Side-chain swaps in a nanobody against a bacterial pyrophosphokinase

The target is bacterial 2-amino-4-hydroxy-6-hydroxymethyldihydropteridine pyrophosphokinase.

Target sequence: MQRVFIGIGSNQGDTIGNCKIALEEIGNFAEIVRISSLYETEPVGNEDQPNFINCAVEINTDLSPHELLSHLNSVEDKLGRVRGEKWGPRVIDLDIIFYDGLVMKDDDLIIPHPRAHLRRFVLEPICEIARDFIHPELKISILELLEKLGDSKVVIKLEQPFTTAQQ

Starting nanobody, numbered sequentially rather than by an antibody scheme: ELQLVESGGGLVQAGGSLTVSCAASGDISLNTLLGWSRQAPGKERELVAEIETSGKASYADTVKGRFTISRDNAKNTLYLQMNSLKPEDTAMYYCAALEVLLGVRTVHWGQGTQVTVSG

The predicted pose of the binder on its target:
Amino acid sequence: MQRVFIGIGSNQGDTIGNCKIALEEIGNFAEIVRISSLYETEPVGNEDQPNFINCAVEINTDLSPHELLSHLNSVEDKLGRVRGEKWGPRVIDLDIIFYDGLVMKDDDLIIPHPRAHLRRFVLEPICEIARDFIHPELKISILELLEKLGDSKVVIKLEQPFTTAQQ
Amino acid sequence: ELQLVESGGGLVQAGGSLTVSCAASGDISLNTLLGWSRQAPGKERELVAEIETSGKASYADTVKGRFTISRDNAKNTLYLQMNSLKPEDTAMYYCAALEVLLGVRTVHWGQGTQVTVSG
Repeated sequence: MQRVFIGIGSNQGDTIGNCKIALEEIGNFAEIVRISSLYETEPVGNEDQPNFINCAVEINTDLSPHELLSHLNSVEDKLGRVRGEKWGPRVIDLDIIFYDGLVMKDDDLIIPHPRAHLRRFVLEPICEIARDFIHPELKISILELLEKLGDSKVVIKLEQPFTTAQQ
Repeated sequence: ELQLVESGGGLVQAGGSLTVSCAASGDISLNTLLGWSRQAPGKERELVAEIETSGKASYADTVKGRFTISRDNAKNTLYLQMNSLKPEDTAMYYCAALEVLLGVRTVHWGQGTQVTVSG
């Protein structure tokens, strides 16, 4: 079983409901360990987009990185795109951020995500559920990464109950 | 941050050929859309070509059949081969990469490389 962190994002339609559906789908092929709170994030480079709802999930899995990616892509495809445009917003976006201590680069998959440590909307949810996790390439904790990050984006933790911490 | 640096611009005679390239400071395989835009003096920036991770490309009507976009994800490099160049192709050429992470879209731009077509 490998310890994996997946980032989840939505800014289309029922954003909270979309994240909930995505988590249910992930639970069909992986063991969900912890789920972060929801966070609201300002869009980057497009002022006309709605704010994003982001969260992170920690899973245990025996799936290889590419098998996991295939499952995540299937969840994204199932939920589809709002406008049908090839580059338009998806209803849900799922990204593998960390896969245990793995450092890998392949055509369509790079783990850890090469710019995750530069994004508060990625680090805040993961810090909530695994602050002491060590970035396998940078060799510092998520908390330390978050503390080093410049404050260029508003990321607001939402108080609405989405999930209840288990365990 | 991902940084993009264009090179290969210069002066070329009409009817000639030129390749411009764009080197990325990090991996571009996660960027699902890479592209070239250009801006002539006094004009707005216009899209020239785009290429997806799959290798599927699209082109502006003004360059179809003359320009070819390609990407080499292993070398973190984007190319634009320009053939049958015309004076109207004179512009500053910019590369761009669209990164999507958790649905958040970030566009990275290079500083540009000048292409001047004489004659």

Every structure and outcome here is a computed prediction, and none has been tested by experiment.

Mutant 1. Is this binder improved by the swap L98->Y in its CDR3 loop? Result: It appears not; predicted binding worsens sharply. The binder's L98 rests against target W87, and with tyrosine there the model finds no reliable placement for the nanobody. A longer, stiffer side chain with a polar tip may fit poorly beside that tryptophan. The starting design remains the baseline.

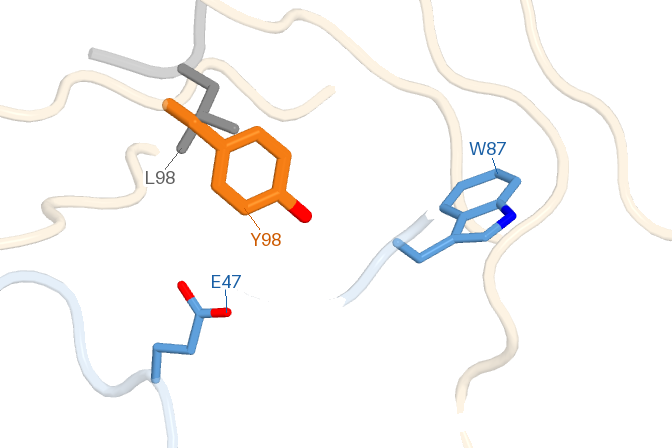
The swap L98->Y, with the old side chain in gray, the new one in orange, and target residues E47 and W87 in blue. These views use one predicted model apiece and draw its polar contacts as dashes; the text goes by what most predictions agree on, which may be fewer bonds.

Mutant 2. Would L101->H, also in CDR3, hurt how this binder sticks to the target? Result: Yes, it is predicted to hurt badly. In the baseline, L101 nestles among target D95, H113, F121 and V122, whereas the mutant has no dependable bound structure. Histidine's polar ring is probably a poor partner for the greasy F121 and V122. Leucine stays.

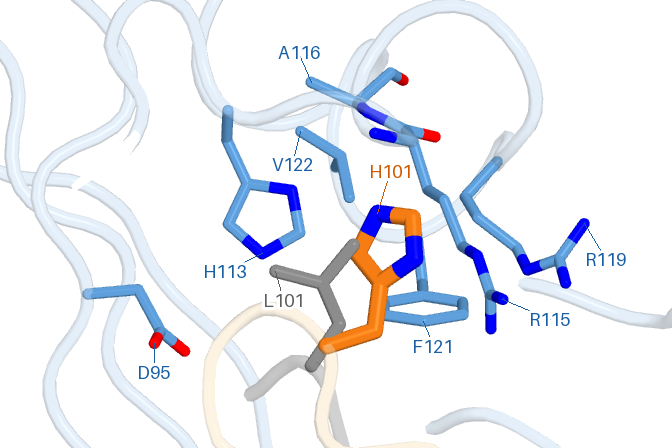
L101->H among target residues including D95, H113, F121 and V122.

Mutant 3. Were the binder to carry L30->I in CDR1, how would it fare against the baseline? Result: It is predicted to be on par. Leucine lies against target L109, I110, H113 and P114, while isoleucine touches D108 instead. Meanwhile, binder D27 picks up target P114 and binder S29 picks up H113, so the neighbours may make up for what is lost. The swap is not kept.

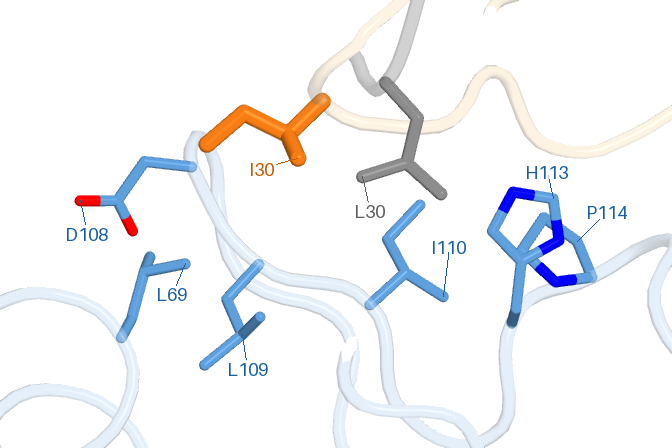
L30->I near target residues including D108, L109, I110, H113 and P114.

Mutant 4. True or false: the CDR3 mutant L102->G binds less tightly than the baseline? Result: False; it is predicted to bind more tightly, and it becomes the baseline. Leucine presses against target G7, I8, D95, F121 and V122. Glycine gives up that packing but keeps the backbone hydrogen bonds to N54 and D95. Binder V100 now meets target D93 and D95, and binder L101 reaches R115. In exchange, binder D27 loses its backbone hydrogen bond to R115, and binder E99 loses its packing against R115 and its salt bridge to R119. Removing bulk plausibly lets the loop settle better against the target's strands, so a side chain that touches much of the target can still be a burden.

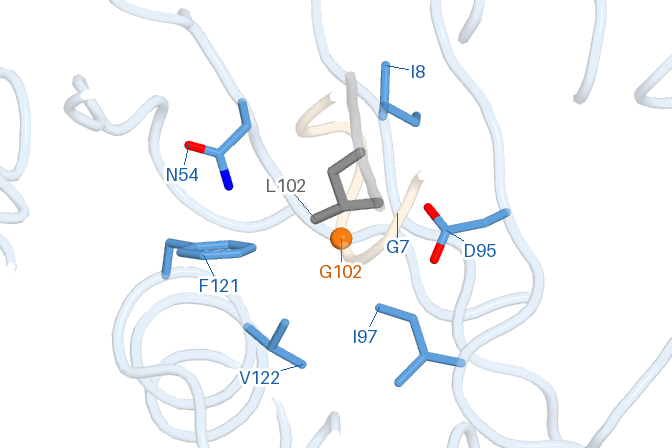
L102->G with target residues including G7, I8, N54, D95, F121 and V122.

Mutant 5. Is the binder improved by L101->F? Result: It appears not; modelled binding is far worse. In the current baseline, this CDR3 leucine fits among target H113, R115, A116 and V122. Phenylalanine keeps the position hydrophobic, yet no convincing complex emerges. Since histidine fares badly too, the site seems to care about shape, preferring a flexible aliphatic chain to a flat ring. The baseline stands.

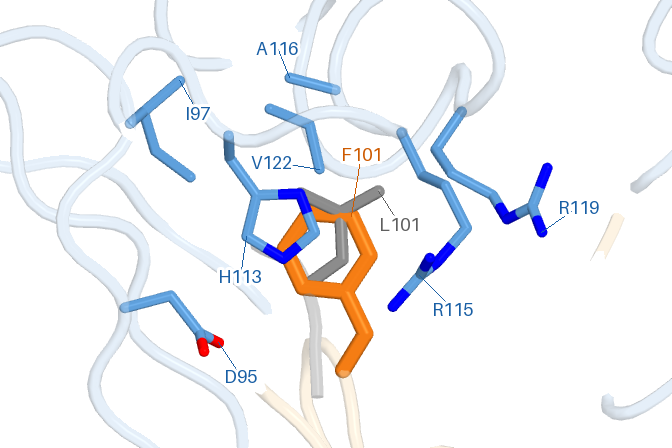
L101->F beside target residues including H113, R115, A116 and V122.

Mutant 6. Would G102->I hurt the binder's hold on the target? Result: Yes, a large loss is predicted. Glycine's backbone hydrogen bonds to target N54 and D95, and with isoleucine the binding arrangement becomes uncertain. Leucine, which is the same size, does allow a bound structure, so bulk alone is an incomplete explanation. Isoleucine branches right next to the backbone and may obstruct the conformation those bonds need. Glycine is retained.

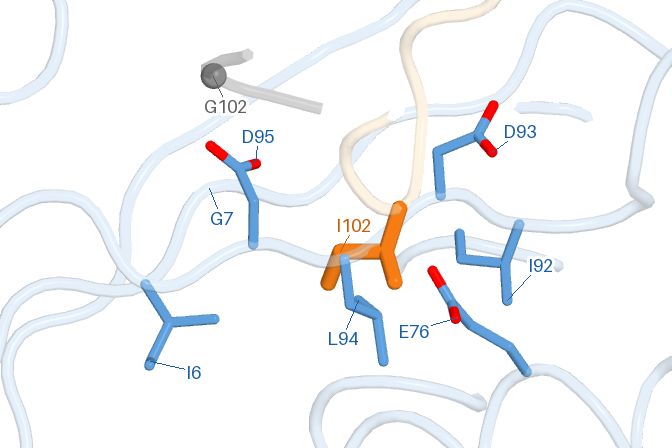
G102->I laid onto the earlier design's pose, near target residues including G7, D93, L94 and D95.

Mutant 7. With V104->F in CDR3, how would the binder compare with the baseline? Result: It is expected to fare far worse. Valine sits against target T41, F52, N54 and F121, and the mutant cannot be placed with confidence. Aromatic neighbours might seem to invite another ring, but the space between them probably suits only something compact. Valine stays.

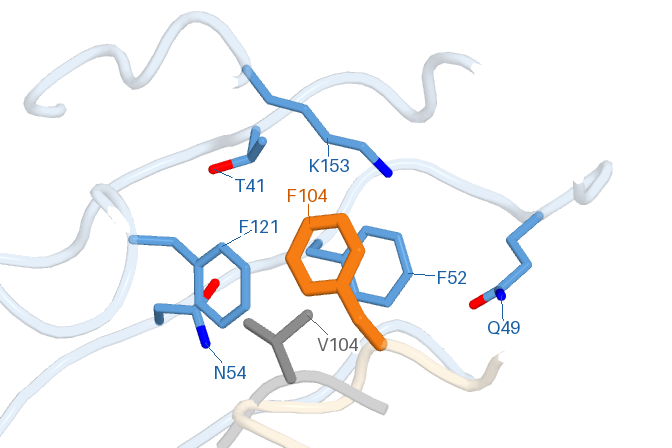
V104->F amid target residues including T41, F52, N54 and F121.

Mutant 8. True or false: G35->A, at the end of CDR1, loosens binding relative to the baseline? Result: False; computed binding is roughly equal. Glycine only grazes target W87, and alanine makes no lasting contact with the target. A hydrogen bond appears between binder R105 and target N11 without evident benefit. The extra methyl group seems tolerated but is not carried forward.

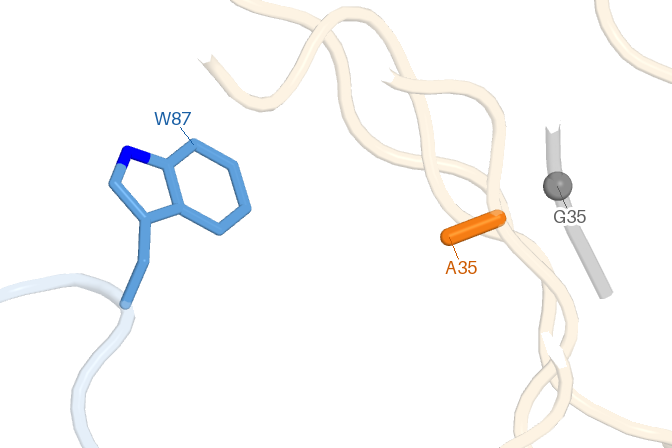
G35->A shown with target W87.

Mutant 9. Does R105->E in CDR3 improve this binder? Result: It appears not; predicted binding falls steeply. Arginine lies along target F52, P89 and D93 and forms a salt bridge with D93, although it is also near the positive R81 and R90. Glutamate might be expected to suit those target arginines, but it yields no trustworthy pose. Facing D93 with a like charge probably costs more than it gains, and the swap is dropped.

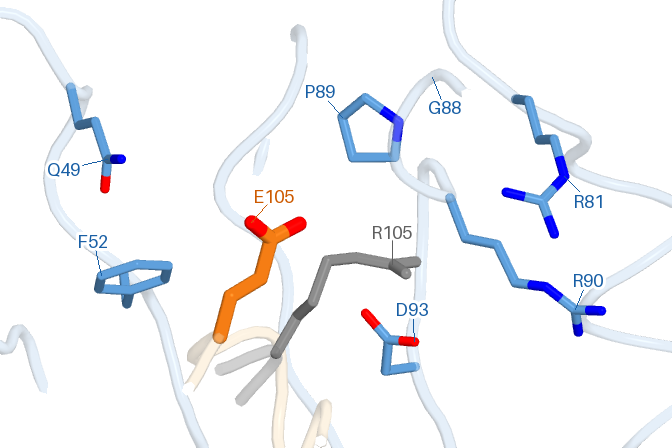
R105->E with target residues including F52, R81, P89, R90 and D93.

Mutant 10. Would R105->F hurt how the binder sticks? Result: Yes, it is predicted to hurt greatly, and the model settles on no clear complex. Phenylalanine could in principle cover target F52 and P89 as arginine does, but it cannot form the salt bridge to D93. Together with the glutamate mutant, this suggests that arginine's reach and positive charge matter. R105 remains.

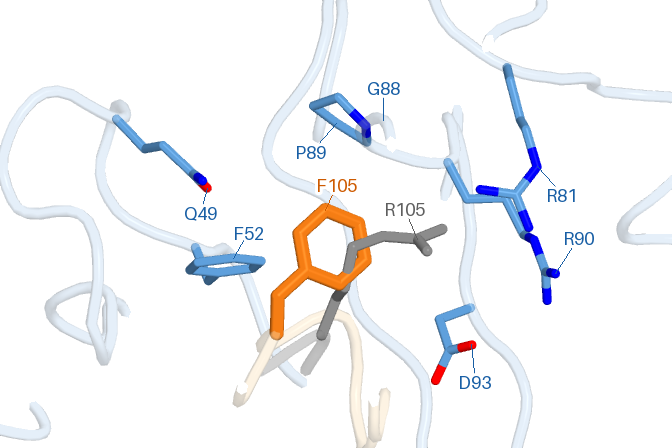
R105->F near target residues including F52, P89 and D93.

Mutant 11. Were the binder to carry T53->Y in CDR2, how would it fare? Result: The prediction puts it level with the baseline. Threonine leans on target D108, whereas tyrosine hydrogen bonds to N73. Elsewhere, binder E99 gains packing against target R115, binder V100 a backbone hydrogen bond to H113, and binder R105 a hydrogen bond to N11. The contacts do not explain why these additions bring no net gain. The baseline is unchanged.

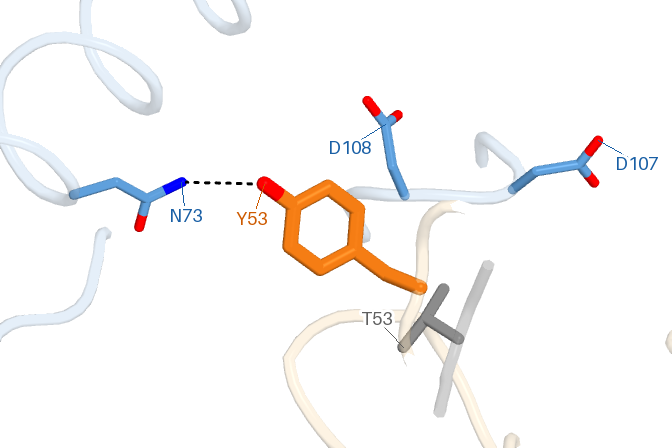
T53->Y with target N73, D107 and D108.

Mutant 12. True or false: the CDR3 mutant G103->L binds less tightly than the baseline? Result: True, it is predicted to bind far less tightly. G103 holds target D95 through a backbone hydrogen bond, and with leucine no reliable bound structure is found. A bulky side chain may crowd the place where the loop's main chain meets the target's strand. The swap is set aside.

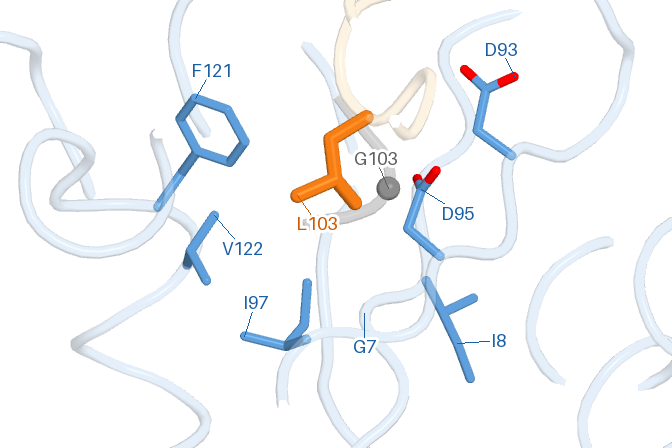
G103->L among target residues including G7, I8, D93 and D95.

Mutant 13. Is the binder improved by E99->D in CDR3? Result: It appears not; modelled binding is much weaker. Glutamate forms a salt bridge with target R115. Aspartate carries the same charge on a chain one carbon shorter, yet the nanobody's position becomes uncertain. It may fall short of the arginine or disturb the loop's shape, so even a conservative swap can be costly. E99 stays.

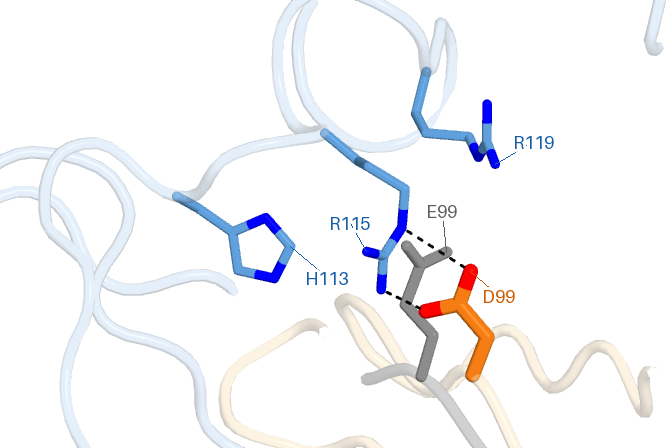
E99->D beside target H113, R115 and R119.

Mutant 14. Would G103->Q hurt the binder's grip? Result: Yes, it is predicted to do serious harm. Glutamine offers hydrogen bonding groups of its own where glycine uses only its backbone to reach target D95, but no credible complex results. With both a polar and a greasy side chain faring badly, the trouble is more likely space or backbone shape than polarity. The baseline holds.

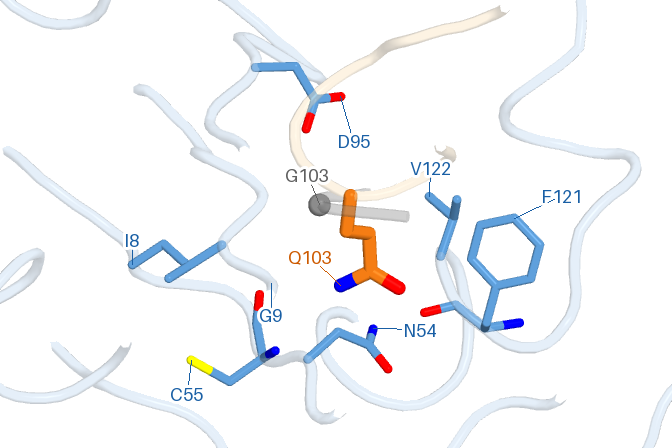
G103->Q laid onto the earlier design's pose, with target residues including I8, G9, N54 and D95.

Mutant 15. How would a binder carrying G103->N fare against the baseline? Result: Far worse, according to the prediction. Asparagine is shorter than glutamine and can often stand in for glycine in tight turns. Here it leaves the pose unresolved, with no assurance that the backbone bond to target D95 survives. Even this side chain may be too large, and glycine is kept.

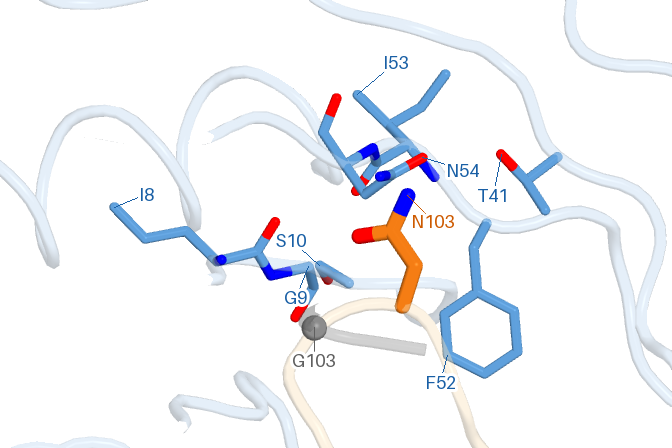
G103->N laid onto the earlier design's pose, near target residues including I8, G9, F52 and N54.

Mutant 16. True or false: the CDR1 mutant N31->Y binds less tightly than the baseline? Result: False; its predicted binding is tighter. Asparagine has no consistent partner on the target, while tyrosine lies against R115. Binder S29 gains hydrogen bonds to target K105, and binder T32 comes to rest on D108. Binder D27 loses its salt bridge to K105, and both it and L30 let go of target I110. An aromatic face suits arginine's flat, charged end, which may account for the gain along with the rearranged loop. N31->Y joins L102->G in the baseline.

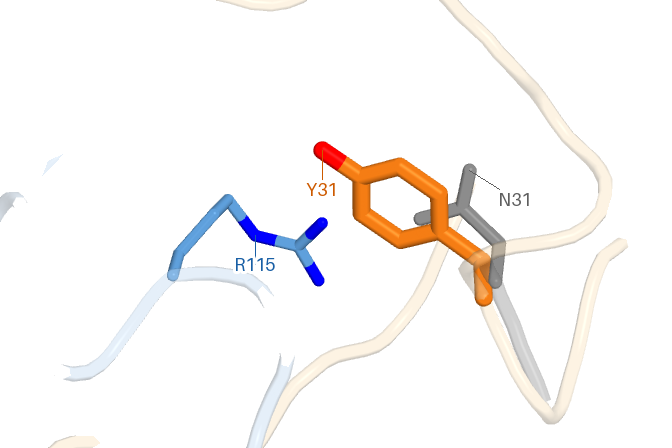
N31->Y beside target R115, with the old binder laid onto the new pose.

Mutant 17. Is this binder improved by G103->S? Result: It appears not; computed binding is far poorer. Serine does give a bound structure, touching target I8 and G9 and hydrogen bonding to N54, but the backbone bond to D95 is gone. Binder L33 gains contact with target K86, and binder E52 and E99 form salt bridges to K86 and R119, respectively. In CDR1, S29 loses its backbone bond to target K105, and T32 comes away from target L109 and I110. Even a small side chain seems to shift how the nanobody sits, so G103 stays.

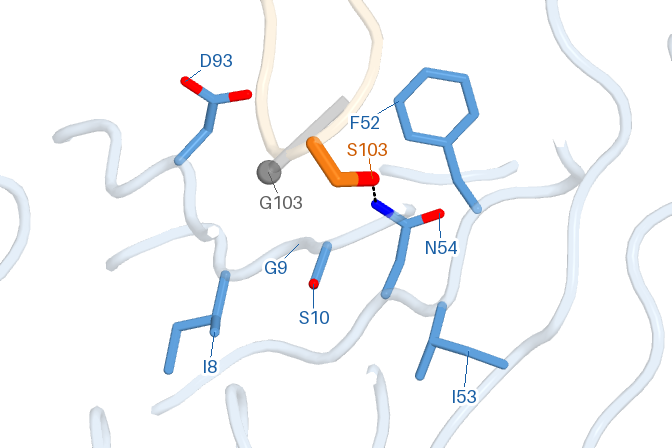
G103->S with target residues including I8, G9 and N54.

Mutant 18. Would E52->Y in CDR2 hurt how this binder sticks? Result: No, it is actually predicted to help, and the swap is kept. Glutamate sits near the similarly negative target D107, whereas tyrosine packs against D108. The benefit plausibly comes from removing repulsion at an acidic loop, adding a broad contact surface, or both.

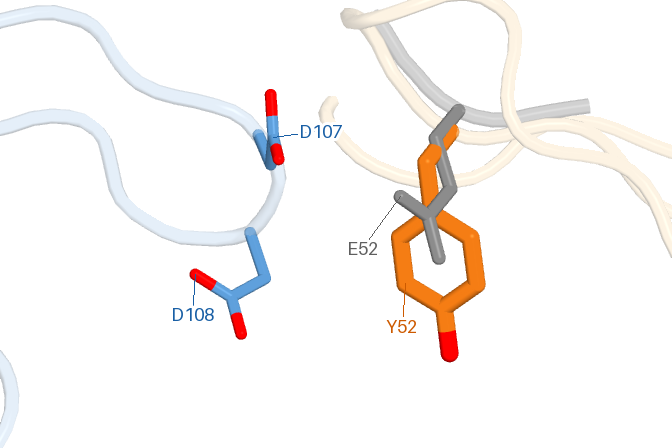
E52->Y next to target D107 and D108.

The best design in the series carries L102->G, N31->Y and E52->Y. It is predicted to bind far better than the start, and its interface is modelled with confidence.

Final sequence: ELQLVESGGGLVQAGGSLTVSCAASGDISLYTLLGWSRQAPGKERELVAEIYTSGKASYADTVKGRFTISRDNAKNTLYLQMNSLKPEDTAMYYCAALEVLGGVRTVHWGQGTQVTVSG

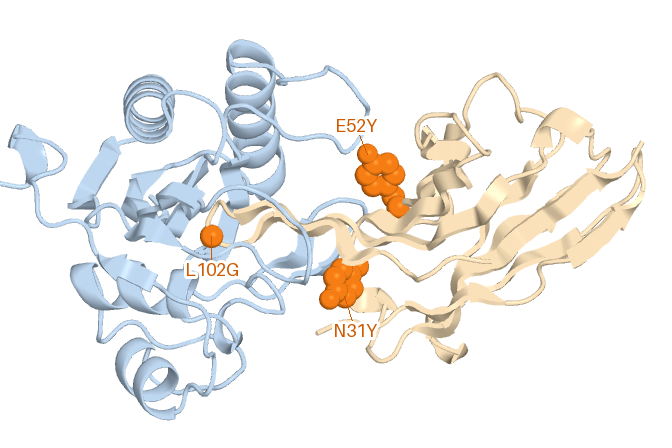
The whole final complex, with the target in pale blue, the binder in pale orange, and the side chains changed by N31->Y, E52->Y and L102->G as orange spheres.

What, then, does this target want from a binder? The predictions favor a CDR3 that brings its backbone right up to the target's strands, with glycine at 102 bonding to target N54 and D95 and glycine at 103 bonding to D95. Around these they favor aliphatic side chains: binder L98 on target W87, binder L101 among H113, F121 and V122, and a compact V104 against target F52 and F121. Long charged side chains complete the loop, pairing binder E99 with target R115 and binder R105 with target D93.

Outside CDR3, the predictions favor tyrosine at binder position 31, against target R115, and at 52, where an uncharged ring suits the target's acidic D107 and D108. The swaps tried at binder positions 30, 35 and 53 make little difference. The changes to avoid, by these predictions, are rings at 98, 101 or 104, isoleucine at 102, even a small side chain at 103, a shorter acid at 99, and loss of the arginine at 105.